Mutational analysis of a nanobody designed against an archaeal GST N-terminal domain-containing protein

The target is a GST N-terminal domain-containing protein from Archaea, possibly a single domain of it, with the sequence: MIILYRFLHCSYCDYVQEFMDEHAIIYEVVLVLKDKKPQEVLSTGGTVPVIKDNGKLISDSSKIIAYLRSNHLAKPA

The site spans helix, strand and loop residues, mixing acidic side chains with hydrophobic ones. The binder is a nanobody (VHH) with the starting sequence: QVQLQESGGGLVQPGGSLRLSCAASGSSFSRYYIGWYRQVPGKERELVATIMKGVSFIFADSARGRFTISRGNAKNTVYLQMNNLKPEDTAVYYCWSYRRRRGTPDTWGQGTQVTVSS

Backbone model:
């Protein structure tokens, strides 16, 4: 189960979430308040988006997309 | 494009309940955050609650344990159930939506007045 940590208005978060929707990746969302960041966000540097996948935390939208392609999709032809 | 119409506001005594409805028309909702803000005159709009993919979030501290946001099976309606209402809940309640797409502005309903007084 993938958990996406995101701000409500967040373009990079939108990019990650749209990618998961387009590829039918199952996930849950945690909406983060900027003044109440959970440890999953703080421990990766305090920014969103962050995903948690079976306890593994990945931050940075480009790194998240690369991770999802390698671990949750068939490789492109 | 989403068009939002609120209903269900009104005058209620302290301790009472109201159920606000937001009827949405237009595009598919699968990619929207939909929810409620409220505004007391002279203050900024406060995010109360939002729902996305059936997962609800309650943001206003004073509303925790008293308000529930839900989505109807008809998919075009979002509800805010407000219980144990207090005078401080008096405000104009706006249905609101955010589409996950760059450059798309938030969409707002016209607002519905909720008044809690004895």
């Amino acid at each position: 189960m993938i958990i996406l940590y995101r701000f409500l208005h967040c373009s990079y978060c939108d990019y990650v979430q749209e990618f998961m929707d387009e590829h039918a990746i199952i996930y849950e969302v945690v909406l983060v308040l900027k003044d109440k960041k959970p440890q999953e966000v703080l421990s990766t540097g305090g920014t969103v988006p962050v995903i948690k996948d079976n306890g593994k935390l990945i931050s940075d939208s480009s790194k998240i997309i690369a991770y999802l392609r390698s671990n949750h999709l068939a490789k492109p032809a | 494009q989403v068009q939002l119409q609120e209903s269900g506001g009104g005058l209620v005594q302290p301790g009472g309940s109201l159920r606000l409805s937001c009827a949405a028309s237009g595009s598919s909702f699968s990619r929207y955050y939909i929810g409620w803000y409220r505004q007391v005159p002279g203050k900024e709009r406060e995010l109360v609650a939002t729902i996305m993919k059936g997962v609800s979030f309650i943001f206003a501290d004073s509303a925790r344990g008293r308000f529930t946001i839900s989505r109807g099976n008809a998919k075009n309606t979002v509800y805010l159930q407000m219980n144990n209402l207090k005078p401080e809940d008096t405000a104009v309640y706006y249905c609101w939506s955010y589409r996950r797409r760059r450059g798309t502005p938030d969409t707002w309903g016209q607002g519905t007045q909720v008044t809690v007084s004895s």

All structures and binding outcomes described here are computed, not measured. Residues are numbered sequentially along each chain, not by an antibody scheme. Each mutant is made from the running best, initially the starting design, and compared with it.

The first mutant combines V55R and I58Y in CDR2 and can be regarded as an upgrade to predicted binding. The starting design has no reliably modelled pose, whereas the mutant docks with its Tyr58 against target Leu31 and Leu33. Binder Arg55 makes no lasting contact. An aromatic ring plausibly suits this hydrophobic patch, but the pair cannot be separated here. Both mutations are carried forward.

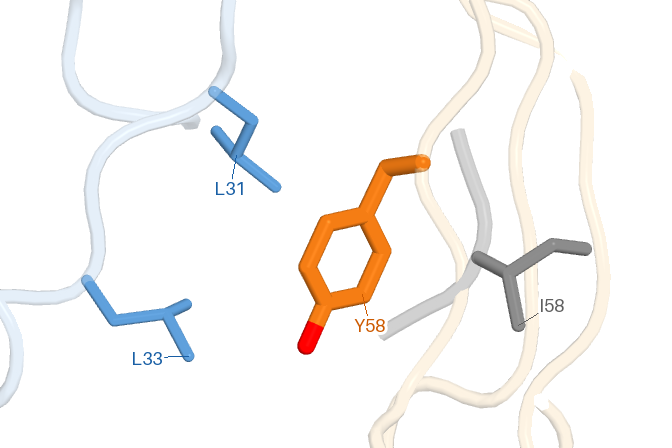
I58Y beside target Leu31 and Leu33, with the old binder laid onto the new pose, the old side chain in gray, the new one in orange and target residues in blue. Only one of the repeated predictions is pictured each time, with dashes for its possible hydrogen bonds; the text follows the consensus of the predictions, so the two can differ.

Y58V is best described as a loss for predicted binding. With the ring that rests on target Leu31 and Leu33 removed, the nanobody can no longer be placed with confidence. Valine is hydrophobic too, so the position probably needs the reach or broad face of tyrosine, which is retained.

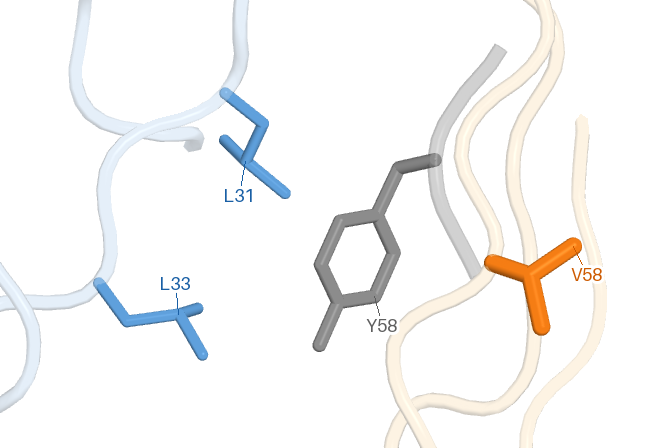
Y58V beside target Leu31 and Leu33, with the mutant laid onto the earlier design's pose.

Relative to the running best, Y98L in CDR3 is predicted to strongly disfavor complex formation. Binder Tyr98 lies against target His9 and hydrogen-bonds to target Asp14, while the mutant has no dependable pose. Leucine offers neither a flat ring for the histidine nor a donor for the carboxylate, and either loss could matter. Tyr98 stays.

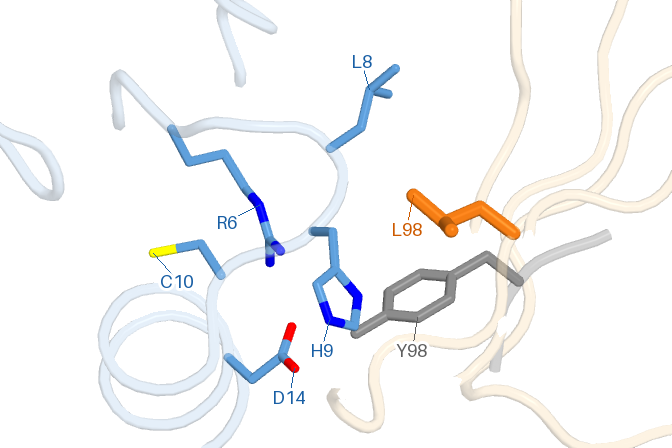
Y98L with target Arg6, Leu8, His9, Cys10 and Asp14.

Between K53N in CDR2 and the running best, the predicted advantage goes to the mutant. Binder Lys53 forms a salt bridge with target Asp21 and touches Tyr27 and Val29. Asparagine keeps the latter two contacts and trades the bridge for a hydrogen bond to the Tyr27 backbone. Target Gln17 also gains packing from binder Tyr33 and a hydrogen bond from the binder Met52 backbone, although binder Tyr58 leaves target Leu33. The shorter side chain may let the loop settle closer. K53N is kept.

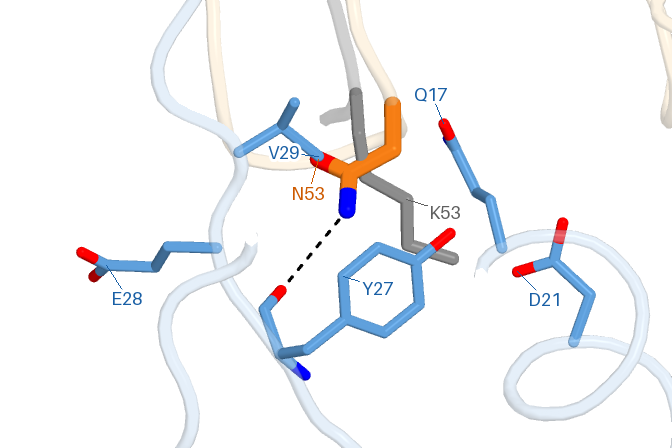
K53N with target Gln17, Asp21, Tyr27, Glu28 and Val29.

S56D in CDR2, together with Y98Q in CDR3, amounts to a large downgrade in predicted binding. In the running best, Ser56 touches target Val29 and hydrogen-bonds to its backbone, and Tyr98 engages target His9 and Asp14. The double mutant yields no credible pose and is discarded. Either mutation, or both, could be responsible.

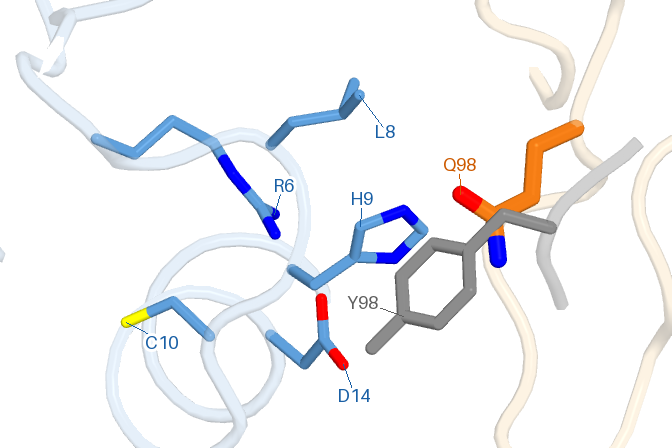
Y98Q with target Arg6, Leu8, His9, Cys10 and Asp14.

R100T in CDR3 can be called roughly neutral for predicted binding. Binder Arg100 contacts target Asp14 and Gln17 and forms salt bridges with Glu18 and Asp21, but it also lies near the target's positive Arg6. Threonine keeps only the Asp14 contact. Relief of repulsion may offset the lost bridges, and the running best is unchanged.

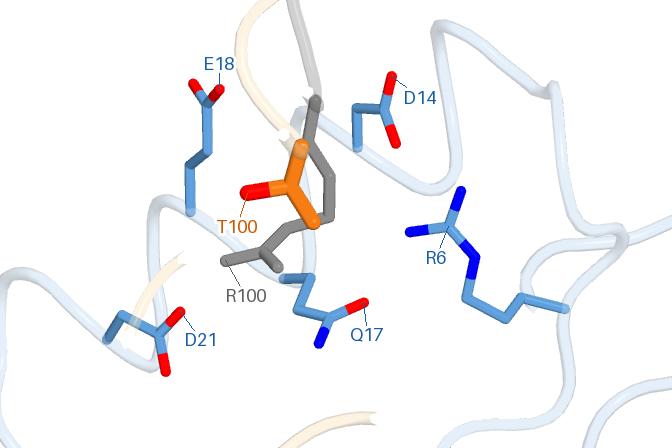
R100T with target Arg6, Asp14, Gln17, Glu18 and Asp21.

Compared with the running best, G54Y in CDR2 is expected to favor complex formation. Glycine makes no persistent contact, whereas Tyr54 hydrogen-bonds to the backbone of target Tyr27, and the neighboring binder Arg55 gains a salt bridge with target Glu28. Both additions plausibly fasten CDR2 along this stretch of the target. G54Y is carried forward.

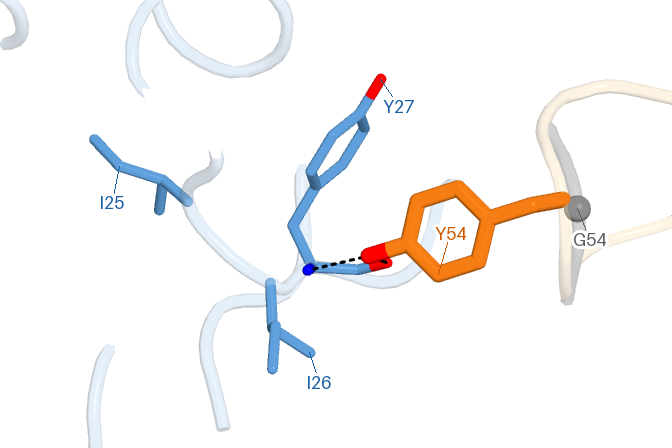
G54Y with target Ile25, Ile26 and Tyr27.

R101K in CDR3 against the running best is about a tie in modelled binding. The arginine only grazes target Asp14 and Glu18, and the lysine grazes Asp14 alone. Preserving the charge at so loose a contact probably changes little. Arg101 remains.

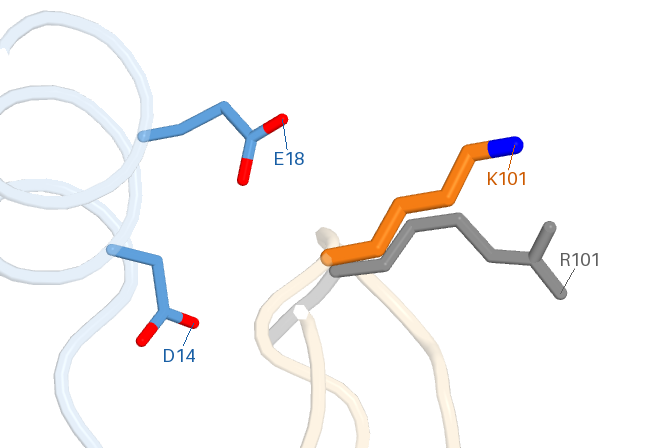
R101K with target Asp14 and Glu18.

The CDR2 reversion N53K represents a large downgrade in predicted binding. Lysine recovers its salt bridge with target Asp21 but gives up the hydrogen bond to the Tyr27 backbone and the packing against Tyr27 and Val29. Hydrogen bonds from the binder Met52 backbone to target Gln17 and from binder Tyr54 to target Tyr27 also disappear. Asn53 thus appears to support its neighbors in a way the salt bridge cannot replace, and it is retained.

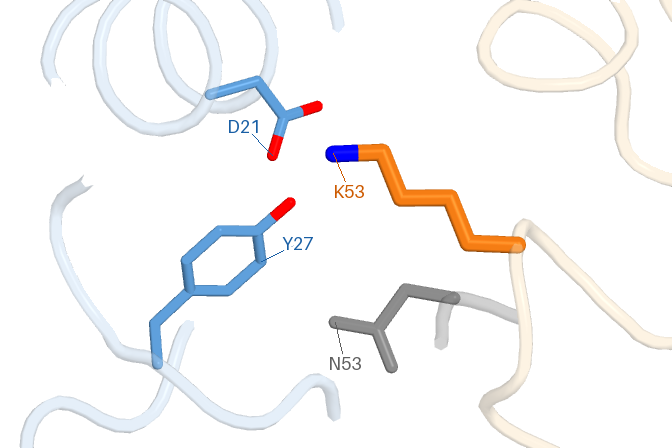
N53K with target Asp21 and Tyr27, with the old binder laid onto the new pose.

S56E in CDR2 counts as a heavy loss for predicted binding. Serine sits against target Val29 and bonds to its backbone, while the glutamate mutant finds no convincing pose. A long side chain may not fit so close to the target's main chain, and repulsion from target Glu28 could add to the cost. Ser56 stays.

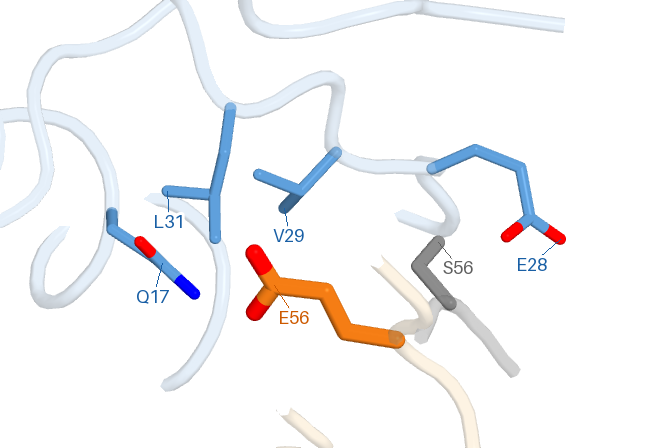
S56E with target Gln17, Glu28, Val29 and Leu31.

Relative to the running best, M52V in CDR2 is computed to disfavor complex formation. Both residues make a backbone hydrogen bond to target Gln17 and lie against target Val29 and Leu31, so the contacts do not explain the difference. The short, beta-branched valine may fill the space less well. It is not adopted.

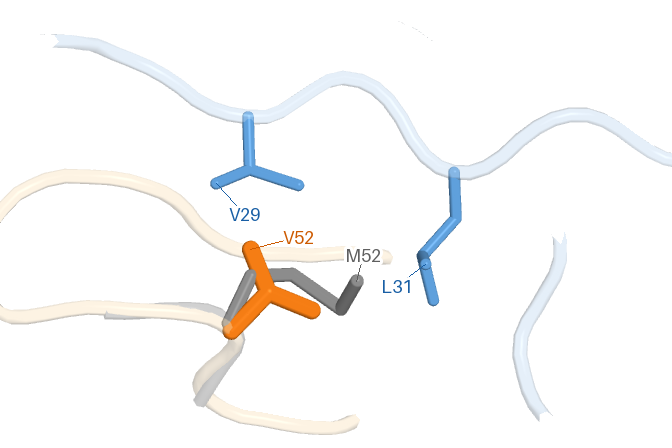
M52V with target Val29 and Leu31.

When Y54H in CDR2 and Y98K in CDR3 are set against the running best, the predicted advantage stays with the running best. His54 lacks the tyrosine's bond to the target Tyr27 backbone. Lys98 still touches target His9 and replaces the hydrogen bond to Asp14 with a salt bridge, but brings positive charge near target Arg6. Elsewhere, binder Arg55 exchanges its bridge to target Glu28 for contact with Ile26, binder Asn53 stops packing against target Tyr27, and binder Arg100 is no longer near target Arg6. The cost cannot be assigned to one mutation, and neither is kept.

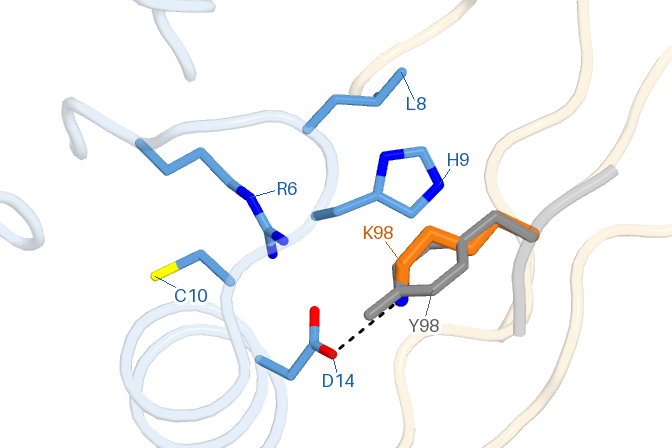
Y98K with target Arg6, Leu8, His9, Cys10 and Asp14.

R100T, now made in a design carrying Tyr54, is a downgrade to predicted binding. Threonine again touches only target Asp14, losing the Gln17 contact and Asp21 salt bridge along with the proximity to Arg6. This time binder Asn53 also loses its packing against target Tyr27 and Val29. That effect on CDR2 may explain why a previously neutral mutation is now costly. Arg100 is retained.

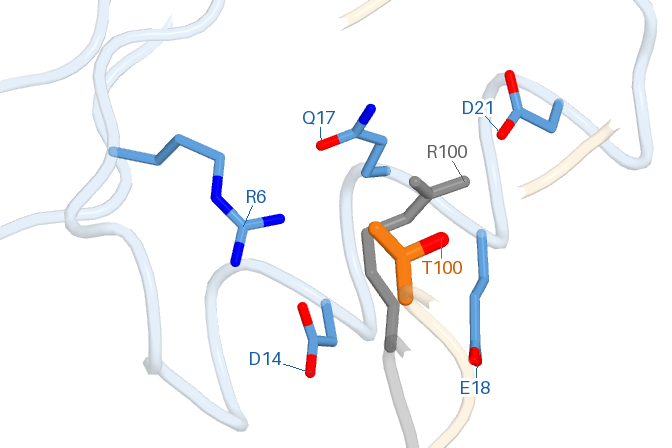
R100T with target Arg6, Asp14, Gln17, Glu18 and Asp21.

M52L in CDR2 can be called a win for predicted binding. Leucine preserves the backbone hydrogen bond to target Gln17 and the contact with Val29, but drops methionine's contact with Leu31, so the contacts alone do not account for the gain. Being less flexible than methionine and longer than valine, leucine may fit better than either. M52L is carried forward.

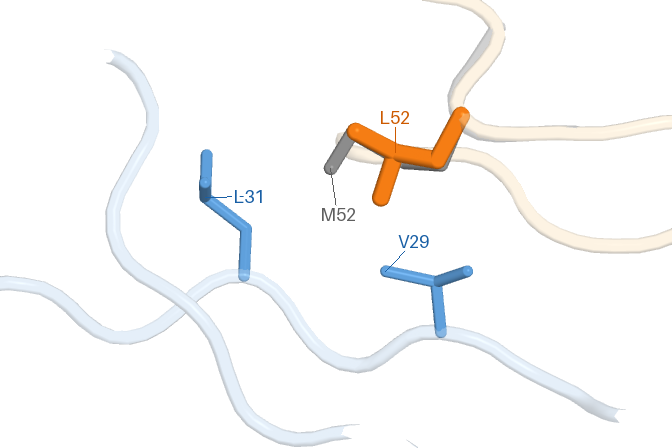
M52L with target Val29 and Leu31.

Compared with the running best, S56R in CDR2 is predicted to strongly disfavor complex formation. Arginine rests on target Glu28 and forms a salt bridge with it, abandoning serine's contacts with Val29. Binder Leu52 and Arg102 gain contacts with target Leu31 and Ser11, respectively, but binder Arg31 loses its packing and salt bridge with target Glu18, and binder Tyr33 its packing against target Gln17. Since long side chains of either charge fare poorly, small size and the backbone hydrogen bond probably matter most here. Ser56 remains.

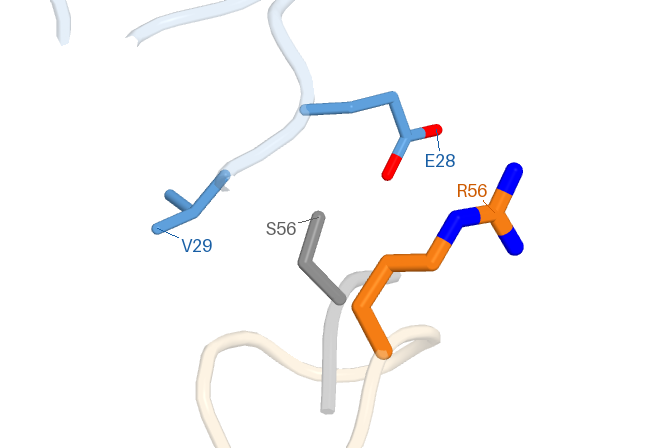
S56R with target Glu28 and Val29.

Y33F in CDR1 and the running best are roughly tied in predicted binding. Phenylalanine still lies against target Arg6 and Leu8, but loses the hydrogen bonds to Arg6 and Gln17 and the packing against Gln17. The hydroxyl therefore seems to add little, perhaps because its bonds only replace those to water. Tyr33 is left in place.

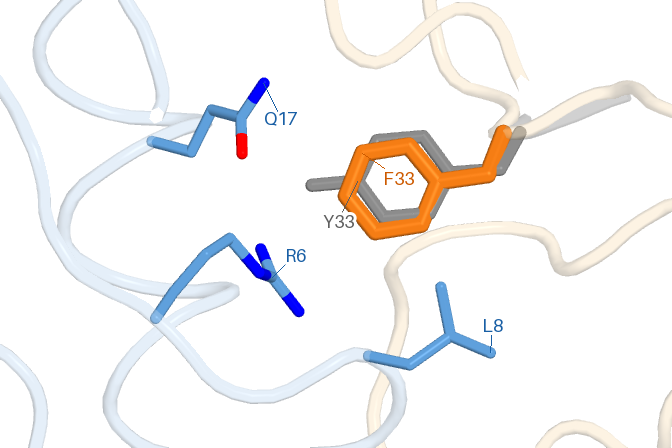
Y33F with target Arg6, Leu8 and Gln17.

The best design overall carries M52L, K53N, G54Y, V55R and I58Y. Its interface is modelled with confidence, and it is predicted to bind far better than the starting design. Its sequence is: QVQLQESGGGLVQPGGSLRLSCAASGSSFSRYYIGWYRQVPGKERELVATILNYRSFYFADSARGRFTISRGNAKNTVYLQMNNLKPEDTAVYYCWSYRRRRGTPDTWGQGTQVTVSS

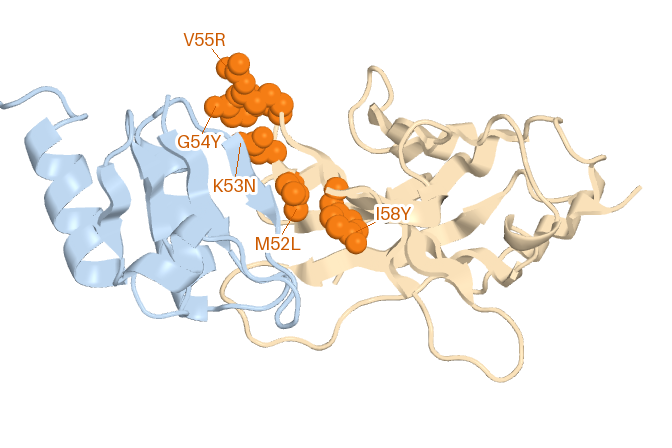
The whole final complex, with the target in pale blue, the binder in pale orange and side chains that differ from the start as orange spheres.

Against this target, the predictions favor a CDR2 that hydrogen-bonds to the target backbone, through Asn53 and Tyr54 at target Tyr27 and a small Ser56 at target Val29. Around these bonds, they favor leucine at binder position 52 against target Val29 and tyrosine at 58 against target Leu31, with binder Arg55 pairing with target Glu28. In CDR3, they favor Tyr98, whose ring and hydroxyl suit target His9 and Asp14, and, in the later design, Arg100 facing the acidic helix. Either tyrosine or phenylalanine serves at binder position 33, and either arginine or lysine at 101. The predictions argue against valine at binder position 52 or 58, leucine at 98, lysine at 53 and long charged residues at 56, even where a new salt bridge replaces a hydrogen bond to the target backbone.